The target was a 4Fe-4S ferredoxin-type domain-containing protein from Chloroflexota.

Target sequence: MKQIKVDVEKCTGCGQCALTCSFKNVDKFELNQSNIRIIQWEDICLSVPSLCQQCSDTPCIVSCPTEAISVNSATGAIIIDTDLCTQCYECQEACRYQVIHTTLDGYPLTCDLCGGTPKCVAVCFPGALRFEEIHDAEKEPFKVLASILSDRASGKLVSPPAELSSRSVT

Starting minibinder: QSFFEKNIKGMIKFAKELSKKQFLEYFRYYFKQHSEQRKKYSSGKNKYKRRIAILHFILMYIIFLKYLIEN

Here is the predicted structure of the unmutated complex.
Amino acid sequence: MKQIKVDVEKCTGCGQCALTCSFKNVDKFELNQSNIRIIQWEDICLSVPSLCQQCSDTPCIVSCPTEAISVNSATGAIIIDTDLCTQCYECQEACRYQVIHTTLDGYPLTCDLCGGTPKCVAVCFPGALRFEEIHDAEKEPFKVLASILSDRASGKLVSPPAELSSRSVT
Amino acid sequence: QSFFEKNIKGMIKFAKELSKKQFLEYFRYYFKQHSEQRKKYSSGKNKYKRRIAILHFILMYIIFLKYLIEN
């Protein structure tokens, strides 16, 4: 099962991934309709792509009262059944990375991995985005994004990638 | 095949899917974002990212000009 992995040290913040994603979703360049988005911190010169981390414990699914959210068995991506969805947004609040957005019709907007060929990876010139097999022992650069997004979602001060790599793991 | 060559092919393929109006809109957004990146990485601490951003700009500008000449 493949996952989109991010090397934050390579991301330049160019935004091509977000443009391509919005175009795939709505056939136009509407950045609020992109699953992947660029988050910037001017004071530490940091730009990172924000996207679904494909959590194994799936808090978005667990939170859904109508079971409208499931995992695509072929890709591992999160799927929303709009026939079952009541637009309660429990999934958005349950997401520890705050990467579930809202469609123009008011439904949760989640990454479908473009059916197994993610377009955001294909246009990432620096190679910051990679579509690779899931490993039980995560490489340190790919774990750094999850820490940054979690800190941001919880209101914590975000640290530069070098400081995150040196932090003691508990 | 180098990682950059593969991603260049991906960018070209996506650009070919666009109408003329969509192509111009896509590249207008890219060039605006590049101006902001150049300001951000002007300090010496991010030399790697600055070099990559410059290479990316050169490539995108070549793709843009080739499209205008051919269409």

Every structure and outcome here was predicted, and nothing came from a binding measurement.

The first variant changed the binder's L to M at position 59, in helix 3, where the leucine lay against target F125. It was level with the starting design, which remained the reference. Methionine kept the same contact, so this spot appeared to accept either hydrophobic side chain.

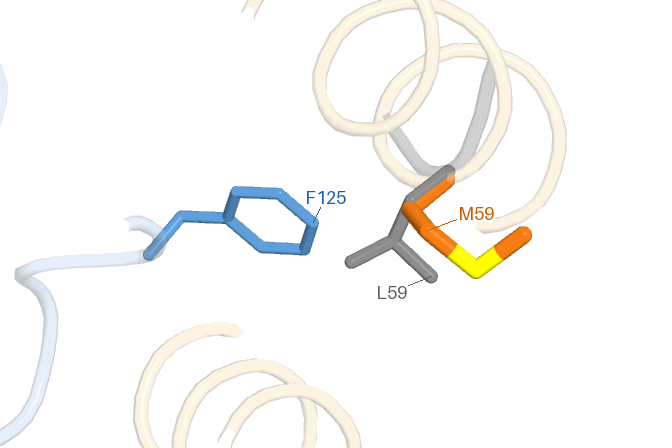
L to M at position 59 beside target F125, with the old side chain gray, the new one orange and the target blue. Each close-up shows one of several predicted models, with close polar atoms joined by dashes; the text counts only contacts that most of the models share.

Next came F to Y at position 14, Q to I at 22 and Q to R at 37. Binder F14 had touched target T20, F23 and F29, Q22 had met target F23, and Q37 had rested on target T12, G13 and C14. The variant was far inferior by the score. It could not be placed reliably on the target, leaving no contacts to explain why.

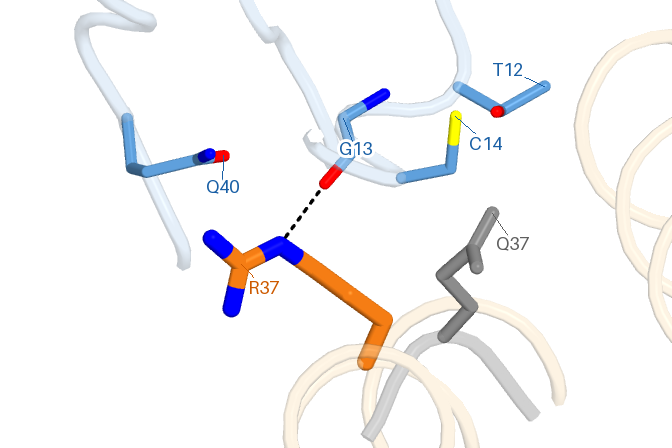
Q to R at position 37, with target T12, G13, C14 and Q40.

Another variant combined F to H at position 3, I to T at 8 and Y to W at 29. The original residues had touched target G127, F125, and the pair L19 and L31, respectively. Predicted binding was essentially unchanged, and the reference stayed. H3 added a hydrogen bond to the backbone of target P126, while T8 only grazed target F125 and W29 kept just target L19. Gains and losses may have cancelled.

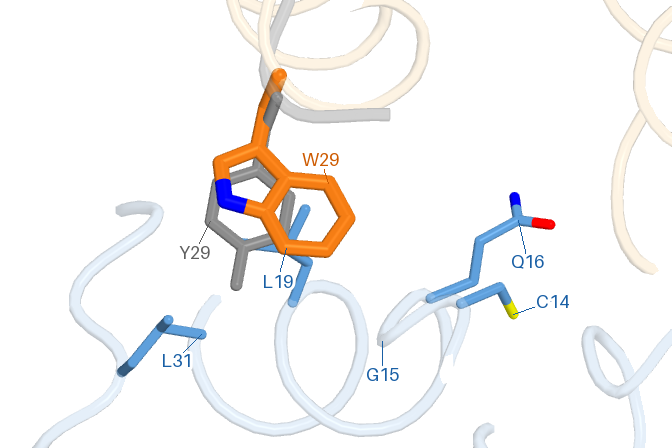
Y to W at position 29, near target Q16, L19 and L31.

F to R at position 4, M to R at 11 and M to A at 60 were tried together. Binder F4 had covered target F125 and P126, M11 had met target V123 and F125, and M60 had reached target Q16. The modelled interface deteriorated sharply. R4 still touched target F125 and R11 hydrogen-bonded to the backbone of target V123, but A60 made no lasting contact. Placing charges on a hydrophobic patch was a plausible cost, as was shortening residue 60.

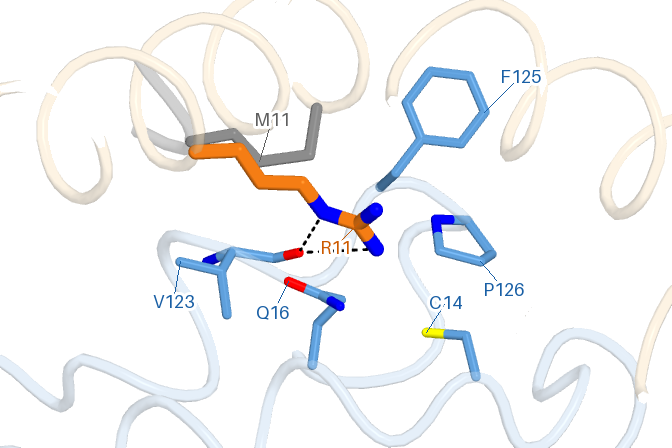
M to R at position 11, among target Q16, V123 and F125.

The next set was F to L at position 14, Y to F at 26 and Q to R at 37. Binder Y26, in helix 2, had hydrogen-bonded to target Q16 and leaned on target L19 and F29, while F14 and Q37 had touched the target patches around F23 and T12. This was predicted to impair binding. L14 lost target F29, F26 kept its packing without the hydrogen bond, and R37 retained only target G13. Any of these losses could have contributed.

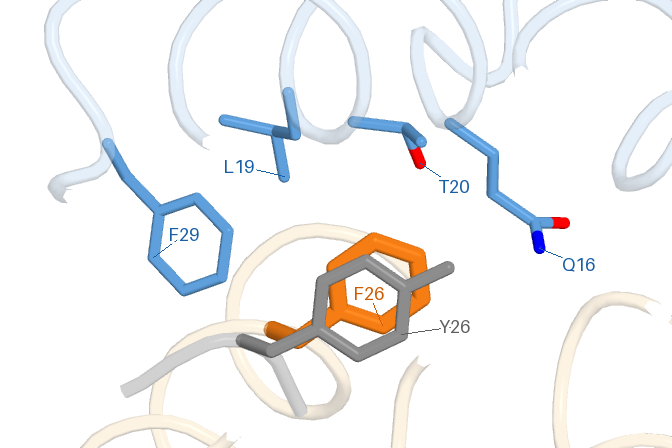
Y to F at position 26, with target Q16, L19, T20 and F29.

Y to W at position 26 was then joined by I to V at 52 and H to K at 56. Binder Y26 and H56 had both hydrogen-bonded to target Q16, and I52 had sat against target T12, F125 and P126. By the score, this variant was greatly inferior. V52 kept those partners and W26 kept its hydrogen bond, but W26 lost target L19 and K56 lost target Q16. A poorer ring fit or a charge beside target F125 may have been responsible.

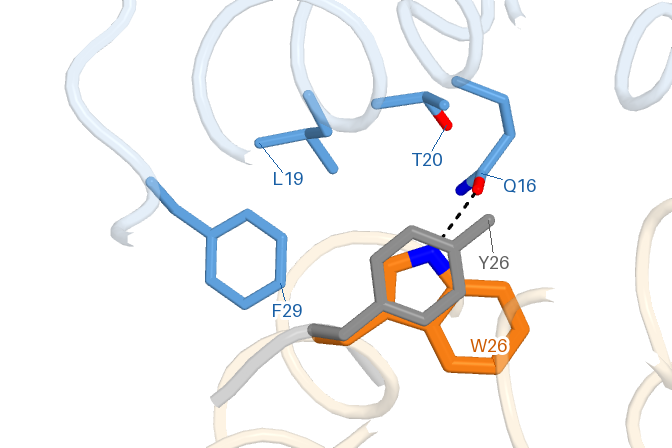
Y to W at position 26, facing target Q16, L19 and F29.

Four mutations followed: N to V at position 7, F to I at 14, Q to V at 22 and E to F at 25. Binder N7 had hydrogen-bonded to the backbone of target C124, and the others had together covered target T20, F23 and F29. The set was predicted to impair binding severely, and no dependable bound arrangement emerged. Valine and isoleucine are less suited to helices than alanine or leucine, but the cause remained uncertain.

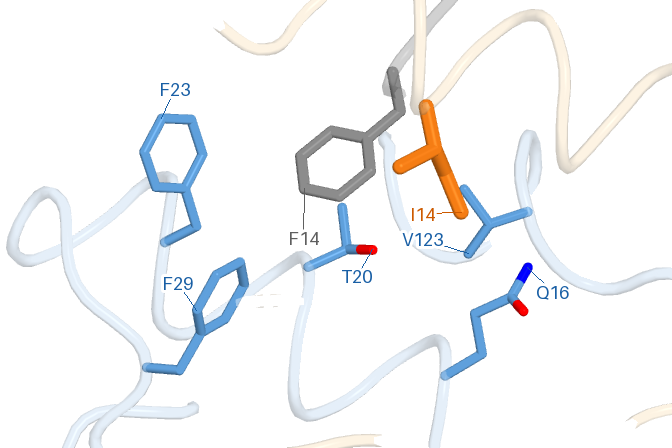
F to I at position 14, with target T20, F23 and F29.

F to L at position 14 was also tested alone, removing the helix 1 ring that lay on target T20, F23 and F29. The modelled interface deteriorated. Leucine only brushed the first two and missed the third, and binder N7 lost its hold on target C124. This aromatic patch probably needed the reach and flat face of phenylalanine.

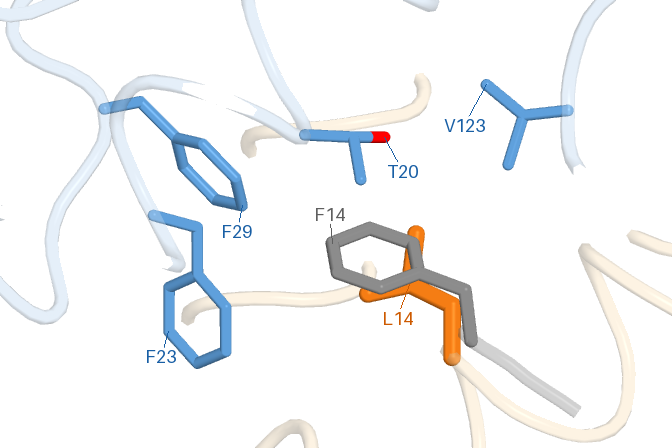
F to L at position 14, beside target T20, F23, F29 and V123.

M to E at position 60 replaced the helix 3 methionine that rested on target Q16. The result was far inferior by the score, although glutamate formed a hydrogen bond to that same glutamine. The bond probably could not repay the cost of drawing a charged group partly out of water.

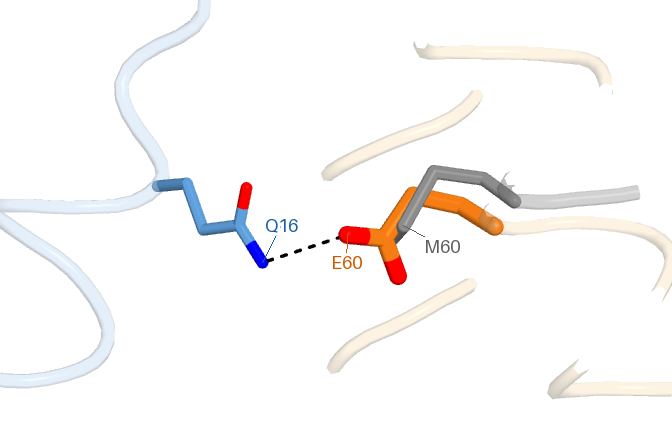
M to E at position 60, next to target Q16.

K to I at position 40 replaced a helix 2 lysine that had hydrogen-bonded to target Q40 and S47. This was predicted to improve binding, and the variant became the reference. Isoleucine settled against target Q40 and C45, while binder N7 gained a hydrogen bond to the backbone of target F125. Nonpolar packing seemed worth more here than the bonds of a flexible lysine, which water can readily replace.

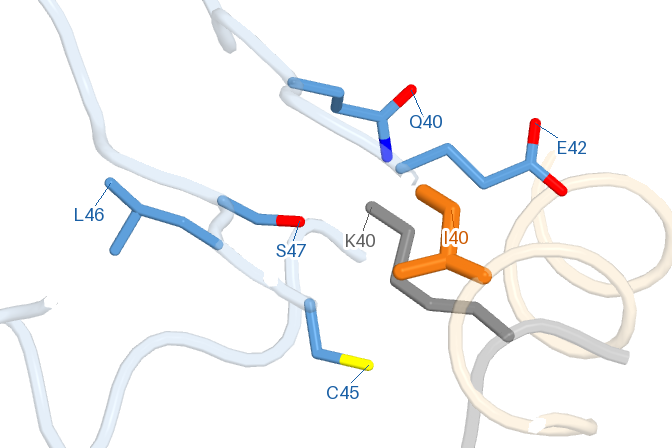
K to I at position 40, with target Q40, E42, C45 and S47.

On that background came F to Y at position 4, M to Q at 11, Y to E at 26 and K to R at 45. Binder F4 had touched target F125, M11 target Q16 and V123, and Y26 target Q16, L19 and F29; loop residue K45 had skimmed target C45. The modelled interface deteriorated greatly. E26 still hydrogen-bonded to target Q16 but packed only against target F29, and Q11 bonded to the backbone of target V123. Lost hydrophobic surface at these two positions was a likely cause.

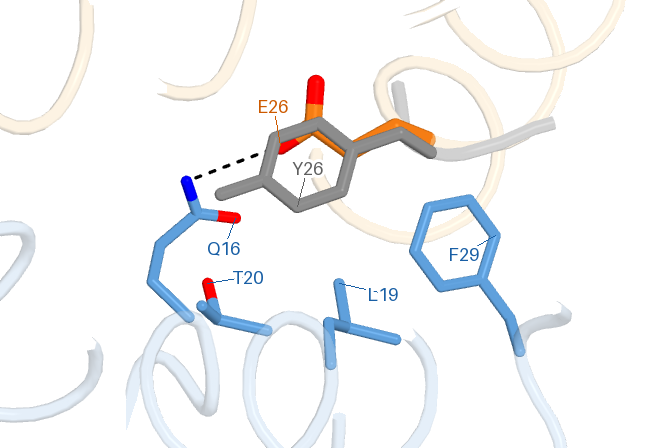
Y to E at position 26, near target Q16, L19 and F29.

G to K at position 44 and N to D at 46 altered loop residues with no persistent target contact, while A to I at 53 enlarged one that hardly reached target T12. The variant was comparable by the score and was not kept. D46 formed a salt bridge with target R167, I53 met target T12, and K44 stayed free. The contacts did not clearly explain the lack of benefit.

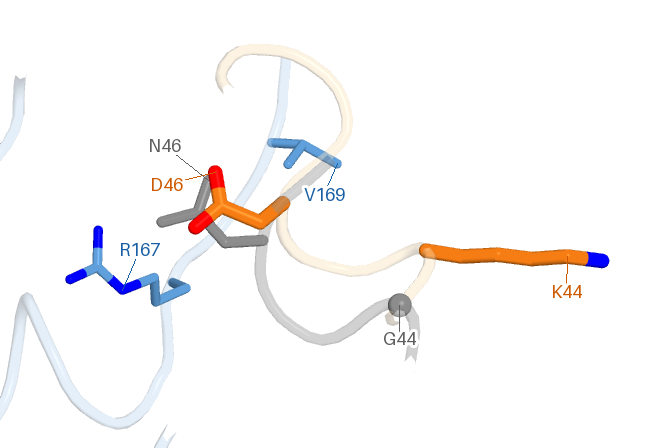
N to D at position 46 and G to K at 44, with target R167 and V169.

M to V at position 60 shortened a side chain that, in this reference, only lightly touched target Q16. The mutation was predicted to impair binding. Valine made no stable target contact, and binder I52 lost target P126. Given how little methionine touched, it may also have supported the binder's own helix or core.

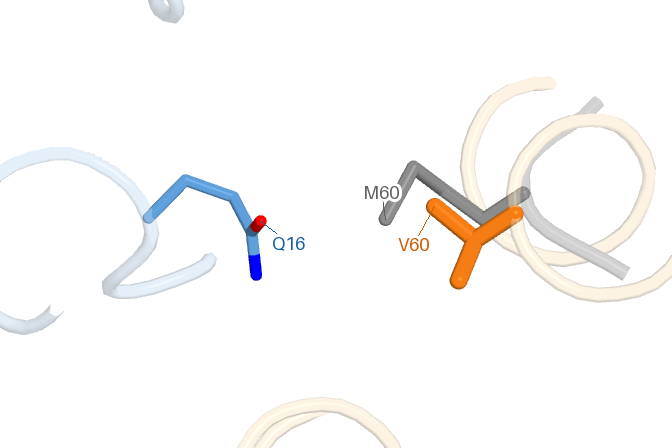
M to V at position 60, beside target Q16.

The next variant carried Y to E at position 30, K to R at 49 and I to L at 52. Binder Y30 had lain on target Q16, K49 had hydrogen-bonded to the backbone of target V8 and C11, and I52 had touched target T12, F125 and P126. It was much inferior by the score. E30 bonded to the backbone of target Q16, but R49 lost the lysine's backbone bonds and L52 lost target F125. Even conservative swaps may have spoiled a close fit, though the new charge could also have hurt.

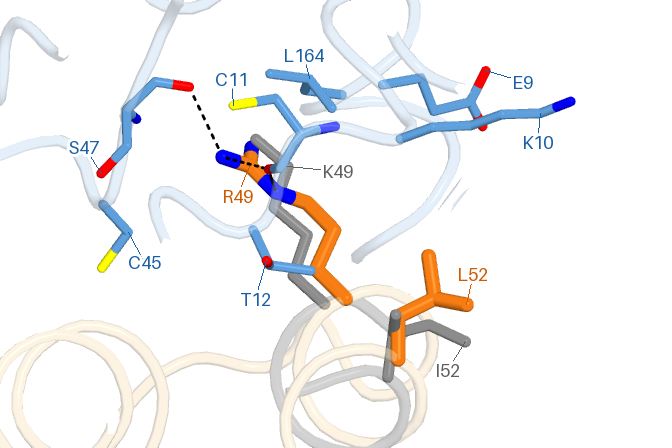
K to R at position 49 and I to L at 52, around target E9, C11 and T12.

E to R at position 36 reversed the charge of a helix 2 residue with no regular target partner. Predicted binding held about steady, so the reference stood. Arginine formed a salt bridge with target E42 and a hydrogen bond to target Q40, perhaps too exposed to water to add much.

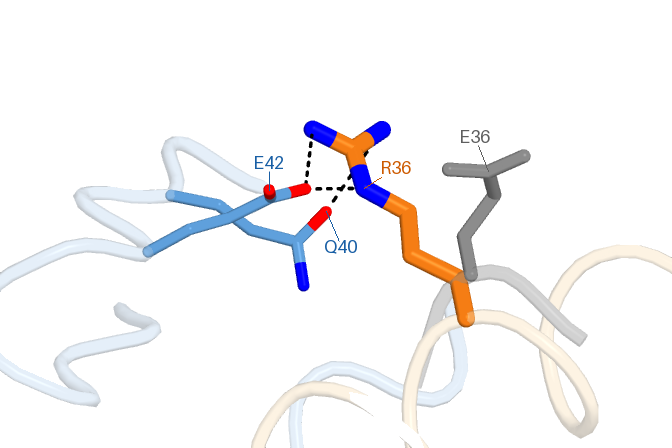
E to R at position 36, with target Q40 and E42.

E to R at position 36 returned alongside M to I at 11 and L to M at 59. Binder M11 had touched target Q16 and V123, and L59 target F125. The modelled interface improved, and all three mutations entered the reference. I11 rested on target V123, which binder F14 now also reached, R36 paired with target E42, and M59 stayed on target F125. The other two mutations had each been neutral alone, which hinted at a better fit from isoleucine, but a combined effect was also possible.

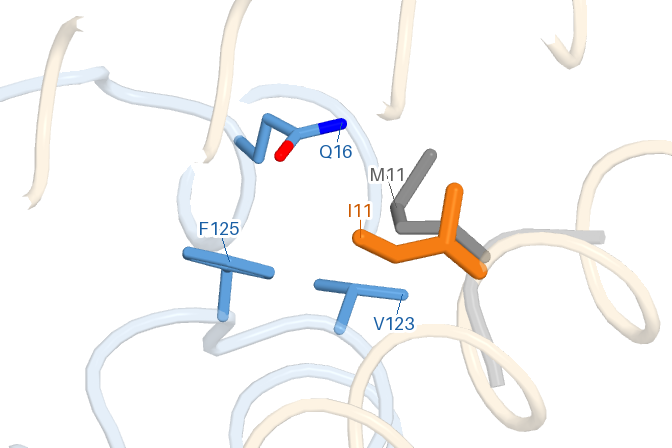
M to I at position 11, among target Q16, V123 and F125.

Then came F to S at position 3, F to Y at 4, N to A at 7 and Y to S at 30. The three helix 1 residues had lined target C124 through G127, and binder Y30 had covered target C14 and Q16. This variant was superior by the score and became the reference. S3 hydrogen-bonded to the backbone of target F125, Y4 lay against that residue, A7 nestled against target V123, C124 and F125, and S30 hydrogen-bonded to target Q16. Smaller side chains may have allowed a closer fit, though no mutation was isolated.

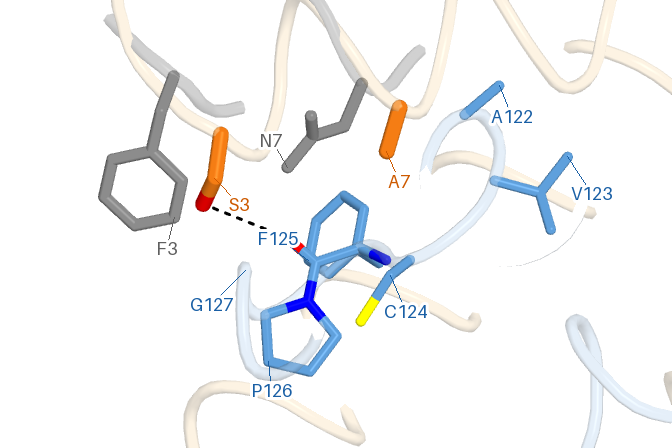
N to A at position 7 and F to S at 3, along target A122 through G127.

I to V at position 8, Y to F at 29, Y to A at 41 and H to S at 56 were made together. Binder I8 had touched target F125, H56 target C14 and F125, and Y29 and Y41 had hydrogen-bonded to the target backbone at F29 and T12, respectively. The set was predicted to impair binding and was dropped. Both tyrosine bonds vanished, V8 of the binder scarcely reached target F125, and S56 lost target C14. Binder Q37 also lost its bonds to target T12, suggesting that the trimming had loosened a wider network.

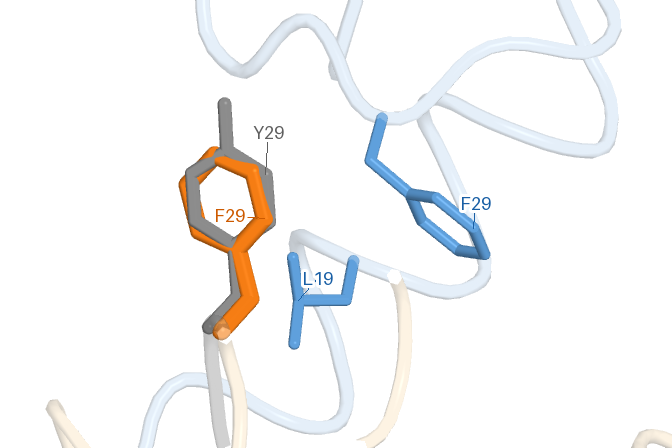
Y to F at binder position 29, with target L19 and F29.

The best design overall therefore carried S3, Y4, A7, I11, S30, R36, I40 and M59, and was far superior to the starting design by the score.

Final sequence: QSSYEKAIKGIIKFAKELSKKQFLEYFRYSFKQHSRQRKIYSSGKNKYKRRIAILHFIMMYIIFLKYLIEN

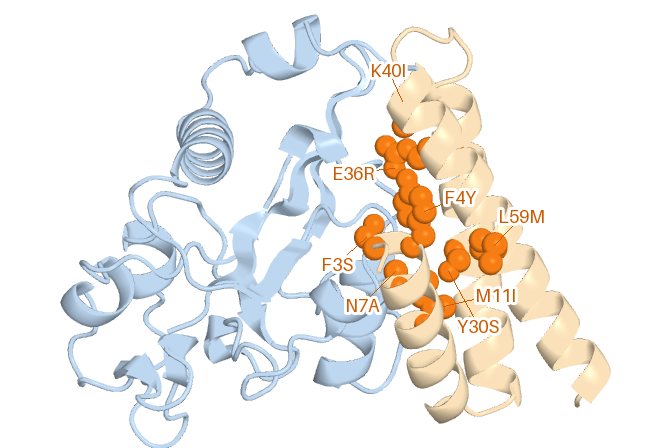
The final complex, with the target pale blue, the binder pale orange and side chains that differ from the start as orange spheres.

Taken together, the predictions favored a binder that covered two hydrophobic patches on the target. Target V123, F125 and P126 suited a small A7 surrounded by aromatic or aliphatic side chains at binder positions 4, 8, 11, 52, 55 and 59. Target L19, T20, F23 and F29 suited rings at binder positions 14, 26 and 29, with the most direct evidence for phenylalanine at 14. The preferred polar contacts came from binder Y26 and S30 to target Q16, and from binder Q37, Y41 and K49 to the target's C11 and T12 loop, with binder H56 spanning target C14 and F125. Most of these positions were changed only in groups, whereas single mutations supported isoleucine over lysine at 40 and keeping methionine at 60.

The predictions disfavored leucine at 14 and glutamate or valine at 60, as well as combinations that put charges at 4, 11, 26, 30, 37 or 56 or removed the backbone bonds made by 41 and 49. An added hydrogen bond or salt bridge was not enough to ensure better predicted binding, especially when it cost hydrophobic packing.